# Covering a Tryptophan and a Proline Among Arginines: A Minibinder for an AlkA N-Terminal Domain

What does a small protein need in order to hold a surface where greasy patches sit among positive charges? The target is the AlkA N-terminal domain-containing protein from Pseudomonas aeruginosa. The site studied here offers exposed tryptophan, proline and valine, which call for nonpolar cover. Between them lie arginines, which call for negative or polar partners, and stretches of backbone open to hydrogen bonding. A binder has to meet all these demands at once. Everything said here about structure and binding is computed, and none of it has been measured.

The target sequence is: MSQPTSPLVLHLPYQSPWEWRQFHQHFALRLLAGVESLGDDHYARSFRANGRPAWFEVRPLAERQVLALSLSPSAHALAAELEARVRRMFDLDSDRAAI

The starting minibinder is: MSFEERLEEIFRKYPRLKKIAEKFAKKDPEKFKRIVEEAKRGVEEAKGIFPAENVILMVLQMRLEEIAEEEEDKKEIESLGREAGYDPEYFLDV

Computed backbone of the complex, before any changes:
Amino acid sequence: MSQPTSPLVLHLPYQSPWEWRQFHQHFALRLLAGVESLGDDHYARSFRANGRPAWFEVRPLAERQVLALSLSPSAHALAAELEARVRRMFDLDSDRAAI
Amino acid sequence: MSFEERLEEIFRKYPRLKKIAEKFAKKDPEKFKRIVEEAKRGVEEAKGIFPAENVILMVLQMRLEEIAEEEEDKKEIESLGREAGYDPEYFLDV
């Protein structure tokens, strides 16, 4: 039986060149206070998940070259959809080395 | 600051929200208790990610909006949402 719920954490690799600052600057220009939170090393967004409050947080872990995606327990069932959204938001699927 | 102290601070800042919440708490005390526990859990889940005030407001706004019977209360909850950044136009629906 699972423990009381805790955040689900996914680690999403990124490939150089990839710079957190570019995304940080993008979000800082149009941050929706109240539903988004932006710090030097994280971005978070609240939302509604099937009528429940939810959020996700992304945090770059440069030493491991991954983006850590943390999902509130209310969002665990949406992990695939949120991962896909985060991959688009942070350009994780671009093969920049091939181009 | 404790969750209860944080909630009291929010009600001082948003007295019209307080009135709506008290009205519902009298009407259905057990459901109101569950809403408060949902907010408390949300604060713990978002620790280090969102300010506790943001989480509490989001939960209260969502649940009170669902149950509001009077148009004036609905308008006040919507206005609060816009002020606090929880305007439905900006919610991500997943």

How does the starting design meet the site? In its model, binder helices 3 and 4 and two loops make the contact. Ile49 and Phe50, in the loop between those helices, cover target Trp55. Met58, Val59 and Met62 on helix 4 lie against target Pro53. The C-terminal tail, from Tyr90 to Val94, runs along target residues such as Val35, Phe47 and Arg48. Each trial below makes one or more swaps in the best design so far, called the running best.

1. What happens with Arg41Trp/Met58Ser, one swap on helix 3 and one on helix 4? Predicted binding is reduced, and the starting design remains the running best. Arg41 had no steady contact with the target, while Met58 lay against target Ser46 and Pro53. The model places neither new side chain with confidence. Serine is small and polar, so it probably covers the proline less well than methionine, though the pair was tested together.

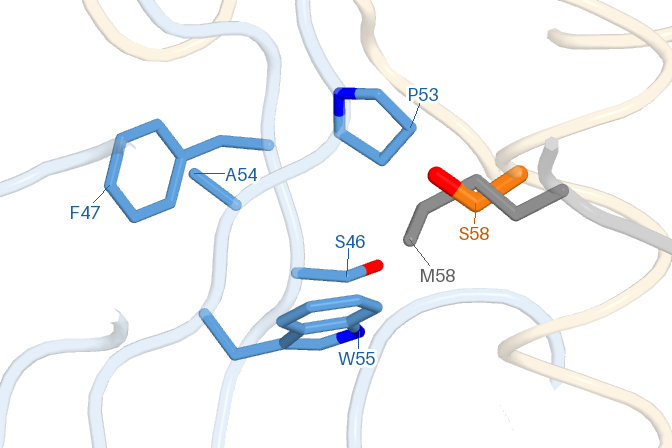
Close-up of Met58Ser, with the old side chain in gray, the new one in orange and target residues Ser46, Phe47, Pro53, Ala54 and Trp55 in blue. In every panel, a dashed line is a polar contact in that particular model; the text follows the consensus of the predictions, so the two can differ.

2. Can helix 4 take positive charge, through Met62Arg/Glu65Lys? The double swap underperforms in silico by a wide margin and is not kept. Met62 had rested on target Arg48, Arg52 and Pro53, and Glu65 only grazed Arg48. Neither replacement settles into a reliable position. A charged side chain is likely a poor substitute for nonpolar methionine against proline, but the trial cannot divide the blame between the two swaps.

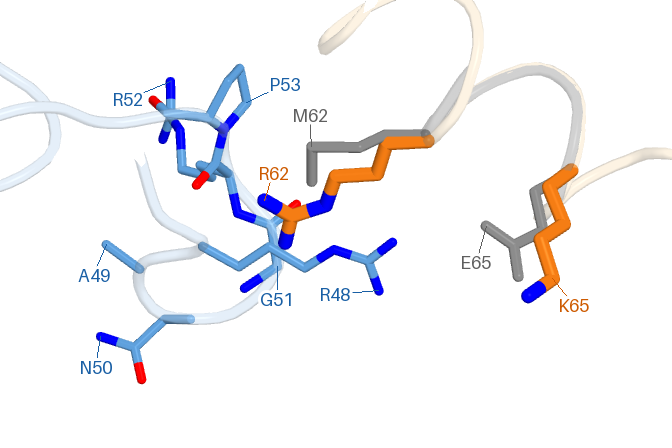
Close-up of Met62Arg/Glu65Lys, the variant laid onto the earlier design's pose, with target residues Arg48, Ala49, Asn50, Gly51, Arg52 and Pro53.

3. What if the loop and helix 4 both turn polar, with Ile49Ser/Met62Glu? This variant is much less likely to bind, by the model, so the starting design stays in place. Ile49 had covered target Trp55 and Glu57, with its backbone hydrogen-bonded to target Ser37, and Met62 had its contacts with Arg48, Arg52 and Pro53. The new residues have no dependable placement. Both swaps give up nonpolar surface, which may explain the drop, although their shares remain unknown.

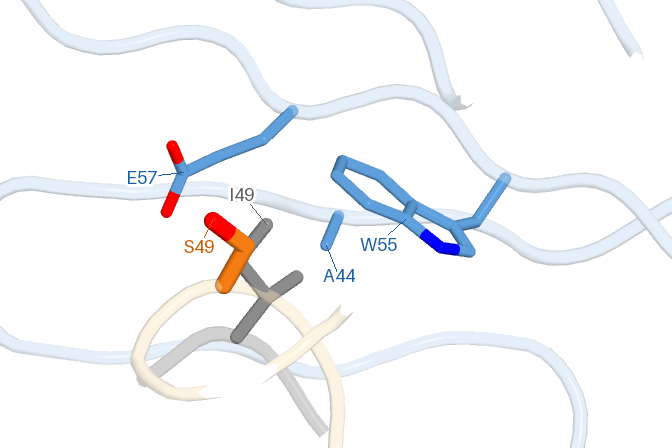
Close-up of Ile49Ser, with target residues Ala44, Trp55 and Glu57.

4. And if both positions stay nonpolar but change shape, with Phe50Leu/Met62Ile? Predicted binding is improved, and this pair becomes the running best. In the loop, Phe50 had touched six target residues, from Glu36 to Trp55; Leu50 keeps just Ala44 and Trp55. On helix 4, Ile62 still lies against Arg48 and Pro53 but leaves Arg52. The backbone hydrogen bond from Ile49 to Ser37 also disappears. Fewer contacts do not explain a gain, but both new side chains remain nonpolar, as their neighbors seem to require. The credit belongs to the pair.

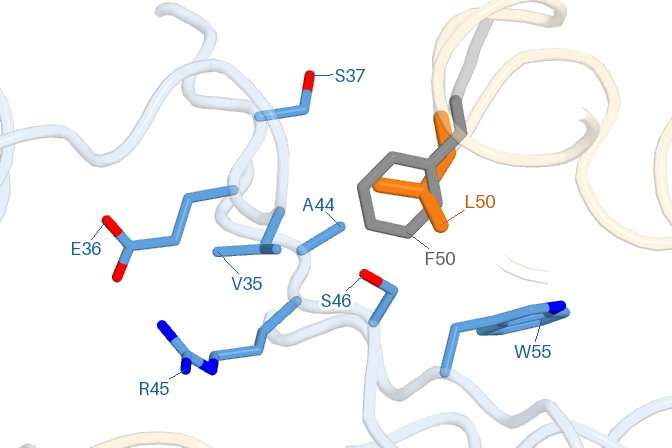
Close-up of Phe50Leu, with target residues Val35, Glu36, Ser37, Ala44, Arg45, Ser46 and Trp55.

5. Does a slightly larger nonpolar residue help at the end of the tail, with Val94Leu? Predicted binding is essentially unchanged, and the running best stands. Val94 pairs backbone to backbone with target Arg48 and Asn50 and rests on Leu78. Leu94 keeps only the pairing with Asn50. The swap preserves nonpolar character, which may be why the lost contacts cost so little.

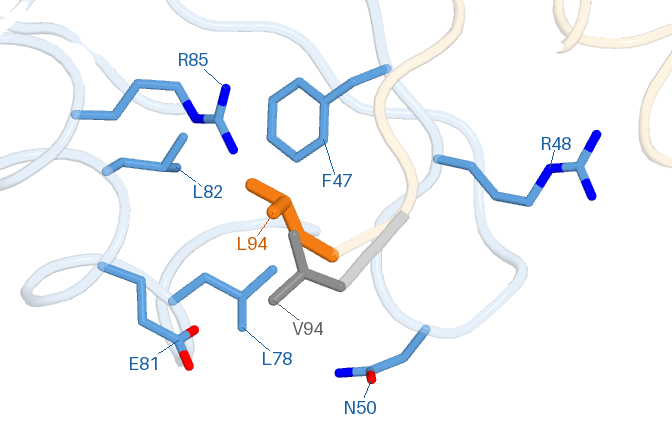
Close-up of Val94Leu, with target residues Phe47, Arg48, Asn50, Leu78, Glu81, Leu82 and Arg85.

6. What does leucine do at two loop positions, through Ile49Leu/Asp93Leu? The variant falls far below the running best in predicted binding and is dropped. Ile49 had covered target Trp55 and Glu57, and Asp93 had formed a salt bridge with target Arg48. Neither leucine is confidently placed. At position 93 the swap removes a negative charge that faced an arginine, a plausible cost. Leucine is as greasy as isoleucine, however, so greasiness alone would not explain any loss at position 49.

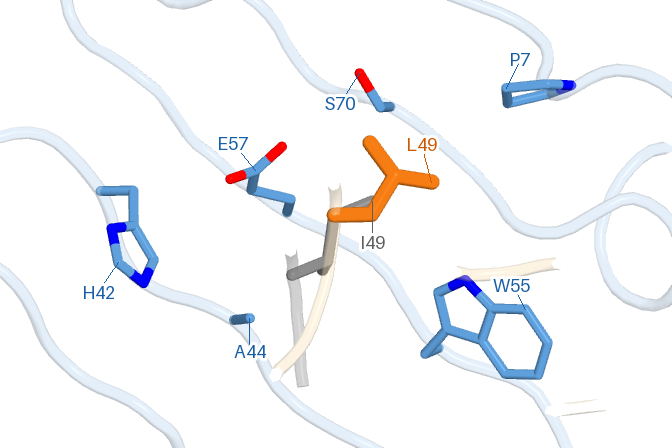
Close-up of Ile49Leu, with target residues Pro7, His42, Ala44, Trp55, Glu57 and Ser70.

7. Can bulk move from the loop to helix 3, with Ala46Val/Ile49Gly? By the model, this design is much less likely to bind, and the running best is kept. Ala46 had touched target Trp55, beside the cover that Ile49 gave to Trp55 and Glu57. Both new residues lack a trustworthy position. Glycine has no side chain to cover the tryptophan, and the extra bulk of valine apparently does not make up for it.

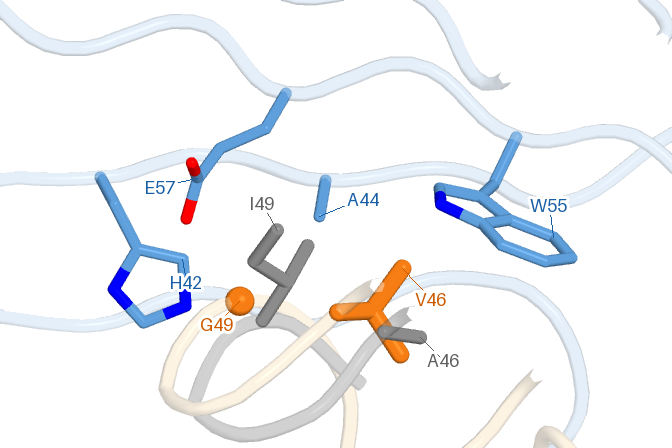
Close-up of Ile49Gly/Ala46Val, with target residues His42, Ala44, Trp55 and Glu57.

8. How much does the edge near target Gly34 matter, judging by Ala84Val/Asp87Gly? Predicted binding is essentially unchanged, so neither swap is adopted. Ala84, on helix 5, had shared a backbone-to-backbone hydrogen bond with Gly34, whereas Val84 makes only slight contact there. Position 87, in a loop, has no steady contact before or after. This edge may simply contribute little to the ranking.

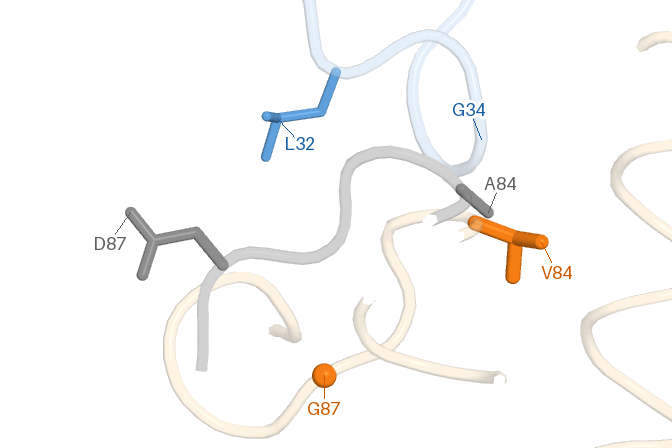
Close-up of Ala84Val/Asp87Gly, with target residues Leu32 and Gly34.

9. Would polar residues suit the area around Trp55, with Ala46Asn/Pro51Ser? The pair does much worse than the running best in silico and goes no further. Yet Asn46 on helix 3 still touches target Trp55, as Ala46 did. Pro51, in the loop, had only brushed target Ser37, and Ser51 makes no steady contact. Ile49 even gains a backbone hydrogen bond to Ser37, and Leu50 now touches that residue. The contacts do not explain the size of the drop.

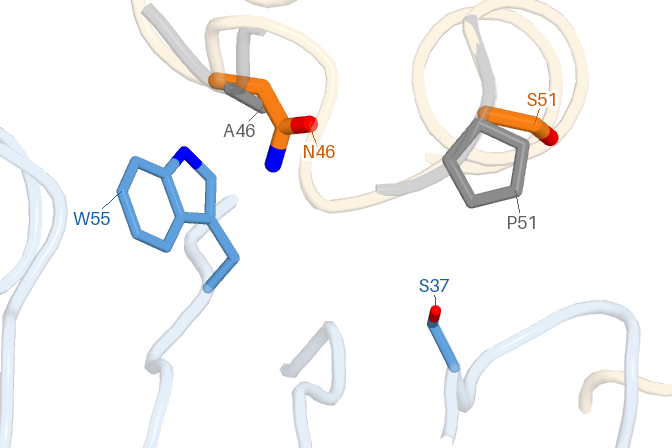
Close-up of Ala46Asn/Pro51Ser, with target residues Ser37 and Trp55.

10. What if position 51 changes alone and becomes nonpolar, with Pro51Ile? Predicted binding is reduced, and proline stays. The slight touch on target Ser37 is gone, and Ile51 finds no steady partner. So small a change in contact hardly accounts for the result. The trial does show that, in the model, this position is sensitive by itself.

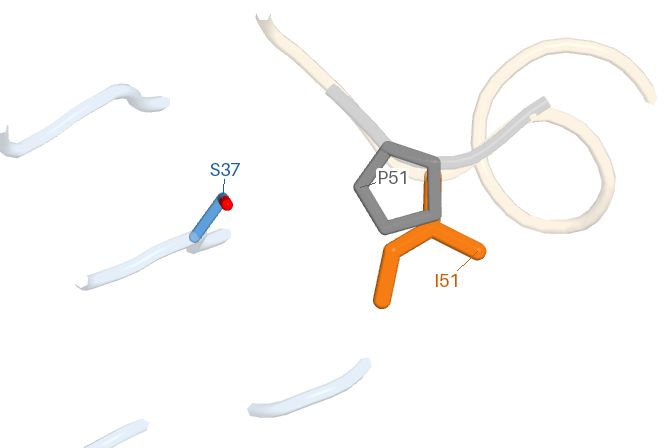
Close-up of Pro51Ile, with target residue Ser37.

11. What does the tail lose or gain with Asp93Leu by itself? The swap underperforms in silico, and aspartate is retained. Asp93 had a salt bridge with target Arg48, while Leu93 merely skims target Glu81. Elsewhere, Glu45 gains a hydrogen bond to target Trp55, but that does not rescue the ranking. A nonpolar side chain cannot replace a polar, charged partner for arginine, which is the likely reason.

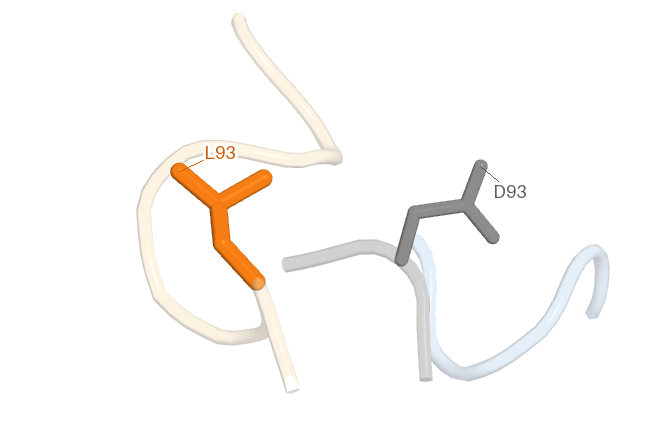
Close-up of Asp93Leu, the old binder laid onto the new pose, with no target residue close enough to be drawn.

12. How does Ile49Leu fare beside a different partner, in Ile49Leu/Tyr90Ser? Predicted binding is greatly reduced, and the running best is unaltered. Ile49 had covered target Trp55 and Glu57, and the backbone of Tyr90, in the tail, had bonded to target Arg45. Neither new residue is placed reliably. Serine gives up the large aromatic ring of tyrosine, which may contribute, but the two swaps cannot be separated here.

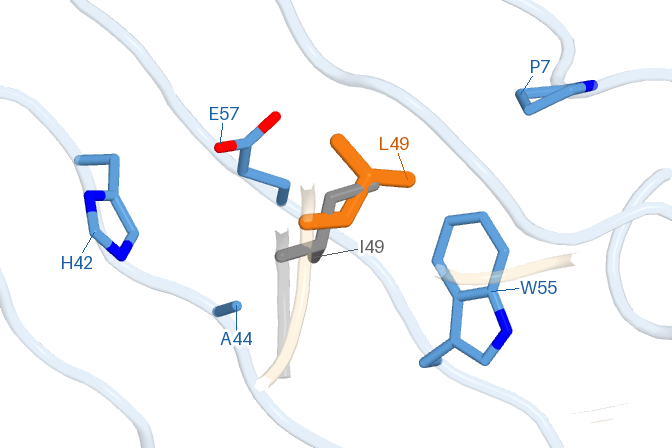
Close-up of Ile49Leu, with target residues Pro7, His42, Ala44, Trp55 and Glu57.

13. Can a bare spot on helix 3 be put to use, with Gly42Ile? The swap outperforms the running best in silico and replaces it. Gly42 had no steady contact, whereas Ile42 rests against target Pro53. Nearby, Glu45 now touches target Trp55 and hydrogen-bonds to it. A nonpolar side chain added beside a proline is a reasonable explanation, and since this swap was made alone, the gain is its own.

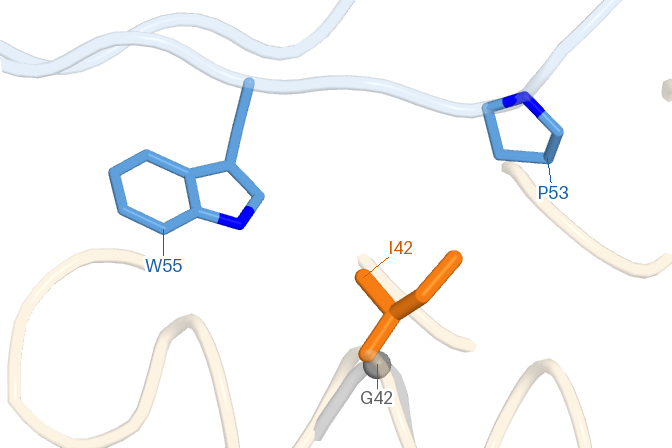
Close-up of Gly42Ile, with target residues Pro53 and Trp55.

14. What if two acidic residues become their neutral amide counterparts, with Glu66Gln/Asp93Asn? Predicted binding is essentially unchanged, so both acids remain. On helix 4, Glu66 had no steady contact, while the side chain of Gln66 hydrogen-bonds to the backbone of target Gly51. In the tail, Asn93 loses the contact and salt bridge with target Arg48 and only grazes Arg85. A gain at one end may offset a loss at the other, but this trial cannot prove it.

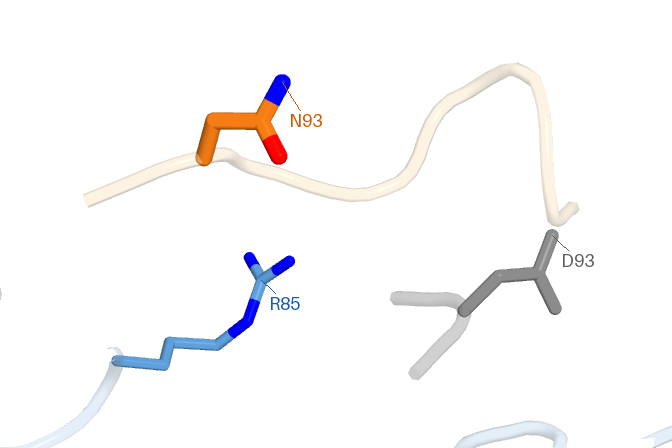
Close-up of Asp93Asn, the old binder laid onto the new pose, with target residue Arg85.

15. What if the glutamine comes instead with a larger aromatic in the tail, as Glu66Gln/Phe91Trp? This pair is more likely to bind, by the model, and becomes the running best. Gln66 again bonds through its side chain to the backbone of target Gly51. Phe91 had touched target Val35, Phe47 and Arg48; Trp91 keeps Val35 and Arg48. The broad aromatic surface of tryptophan may suit those two neighbors, but the improvement belongs to both swaps together.

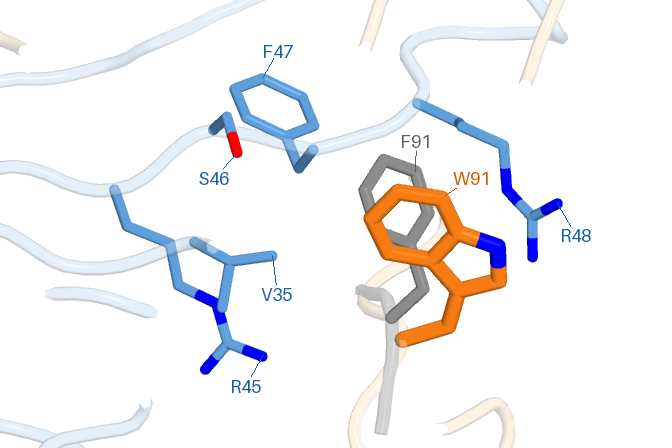
Close-up of Phe91Trp, with target residues Val35, Arg45, Ser46, Phe47 and Arg48.

16. Can the glutamine be given up if an arginine arrives elsewhere, with Gln66Phe/Tyr86Arg? Predicted binding is essentially unchanged, and the pair is not adopted. Phe66 loses the bond to the backbone of target Gly51 and finds no steady contact. In the loop after helix 5, Arg86 keeps tyrosine's contacts with Gly34 and Val35, including the bond to Gly34's backbone, and adds a hydrogen bond to target Ser46. Ile42, however, leaves Pro53. The new polar bond may roughly balance these losses.

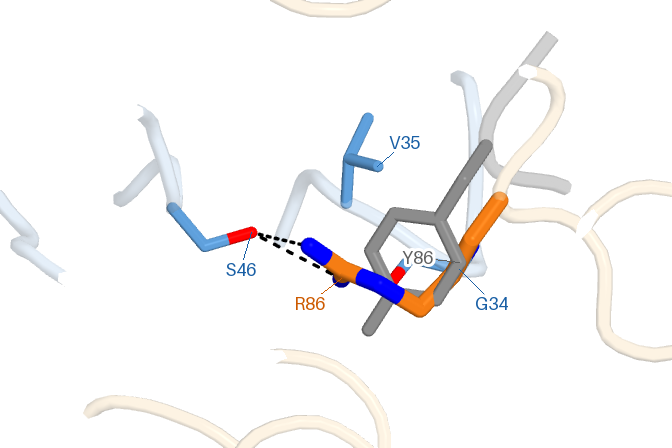
Close-up of Tyr86Arg, with target residues Gly34, Val35 and Ser46.

Which design stands at the end? It is the one from trial 15, which carries Gly42Ile, Phe50Leu, Met62Ile, Glu66Gln and Phe91Trp. Its predicted binding is far better than that of the starting design, and its interface is modelled with confidence.

The overall best sequence is: MSFEERLEEIFRKYPRLKKIAEKFAKKDPEKFKRIVEEAKRIVEEAKGILPAENVILMVLQIRLEQIAEEEEDKKEIESLGREAGYDPEYWLDV

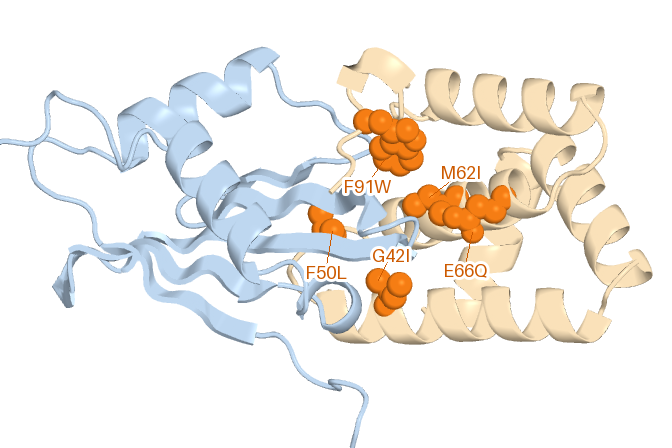
The whole final complex, with the target in pale blue, the binder in pale orange, and the side chains that differ from the start shown as orange spheres.

What, then, does this target want from a binder? The predictions favor nonpolar side chains over target Trp55 and Pro53. Isoleucine at 42 has the clearest support, because it was tested alone. Leucine at 50 and isoleucine at 62 improved the design as a pair, while charged residues at 62 appeared only in pairs that did much worse. Isoleucine at 49 looks hard to replace: serine, glycine and leucine all came with large drops, always beside another swap. Adding Ile49Leu to Asp93Leu also cost more than Asp93Leu alone, which points to position 49 itself.

Along the tail, the predictions favor a polar partner for target Arg48 at position 93. Leucine there is unfavorable, but whether a full negative charge is needed remains open. A large aromatic at 91 and a glutamine at 66 did well together, though neither has been shown to help alone. Proline at 51 is best kept, for reasons the contacts do not reveal. Alanine at 46, methionine at 58 and tyrosine at 90 are also safer left alone, since their replacements appeared only in losing pairs. Position 94 tolerates either valine or leucine, and the edge around 84 and 87 seems forgiving. What to avoid, then, is polarity or charge where the binder covers the proline and tryptophan, and a greasy side chain where it faces the arginine.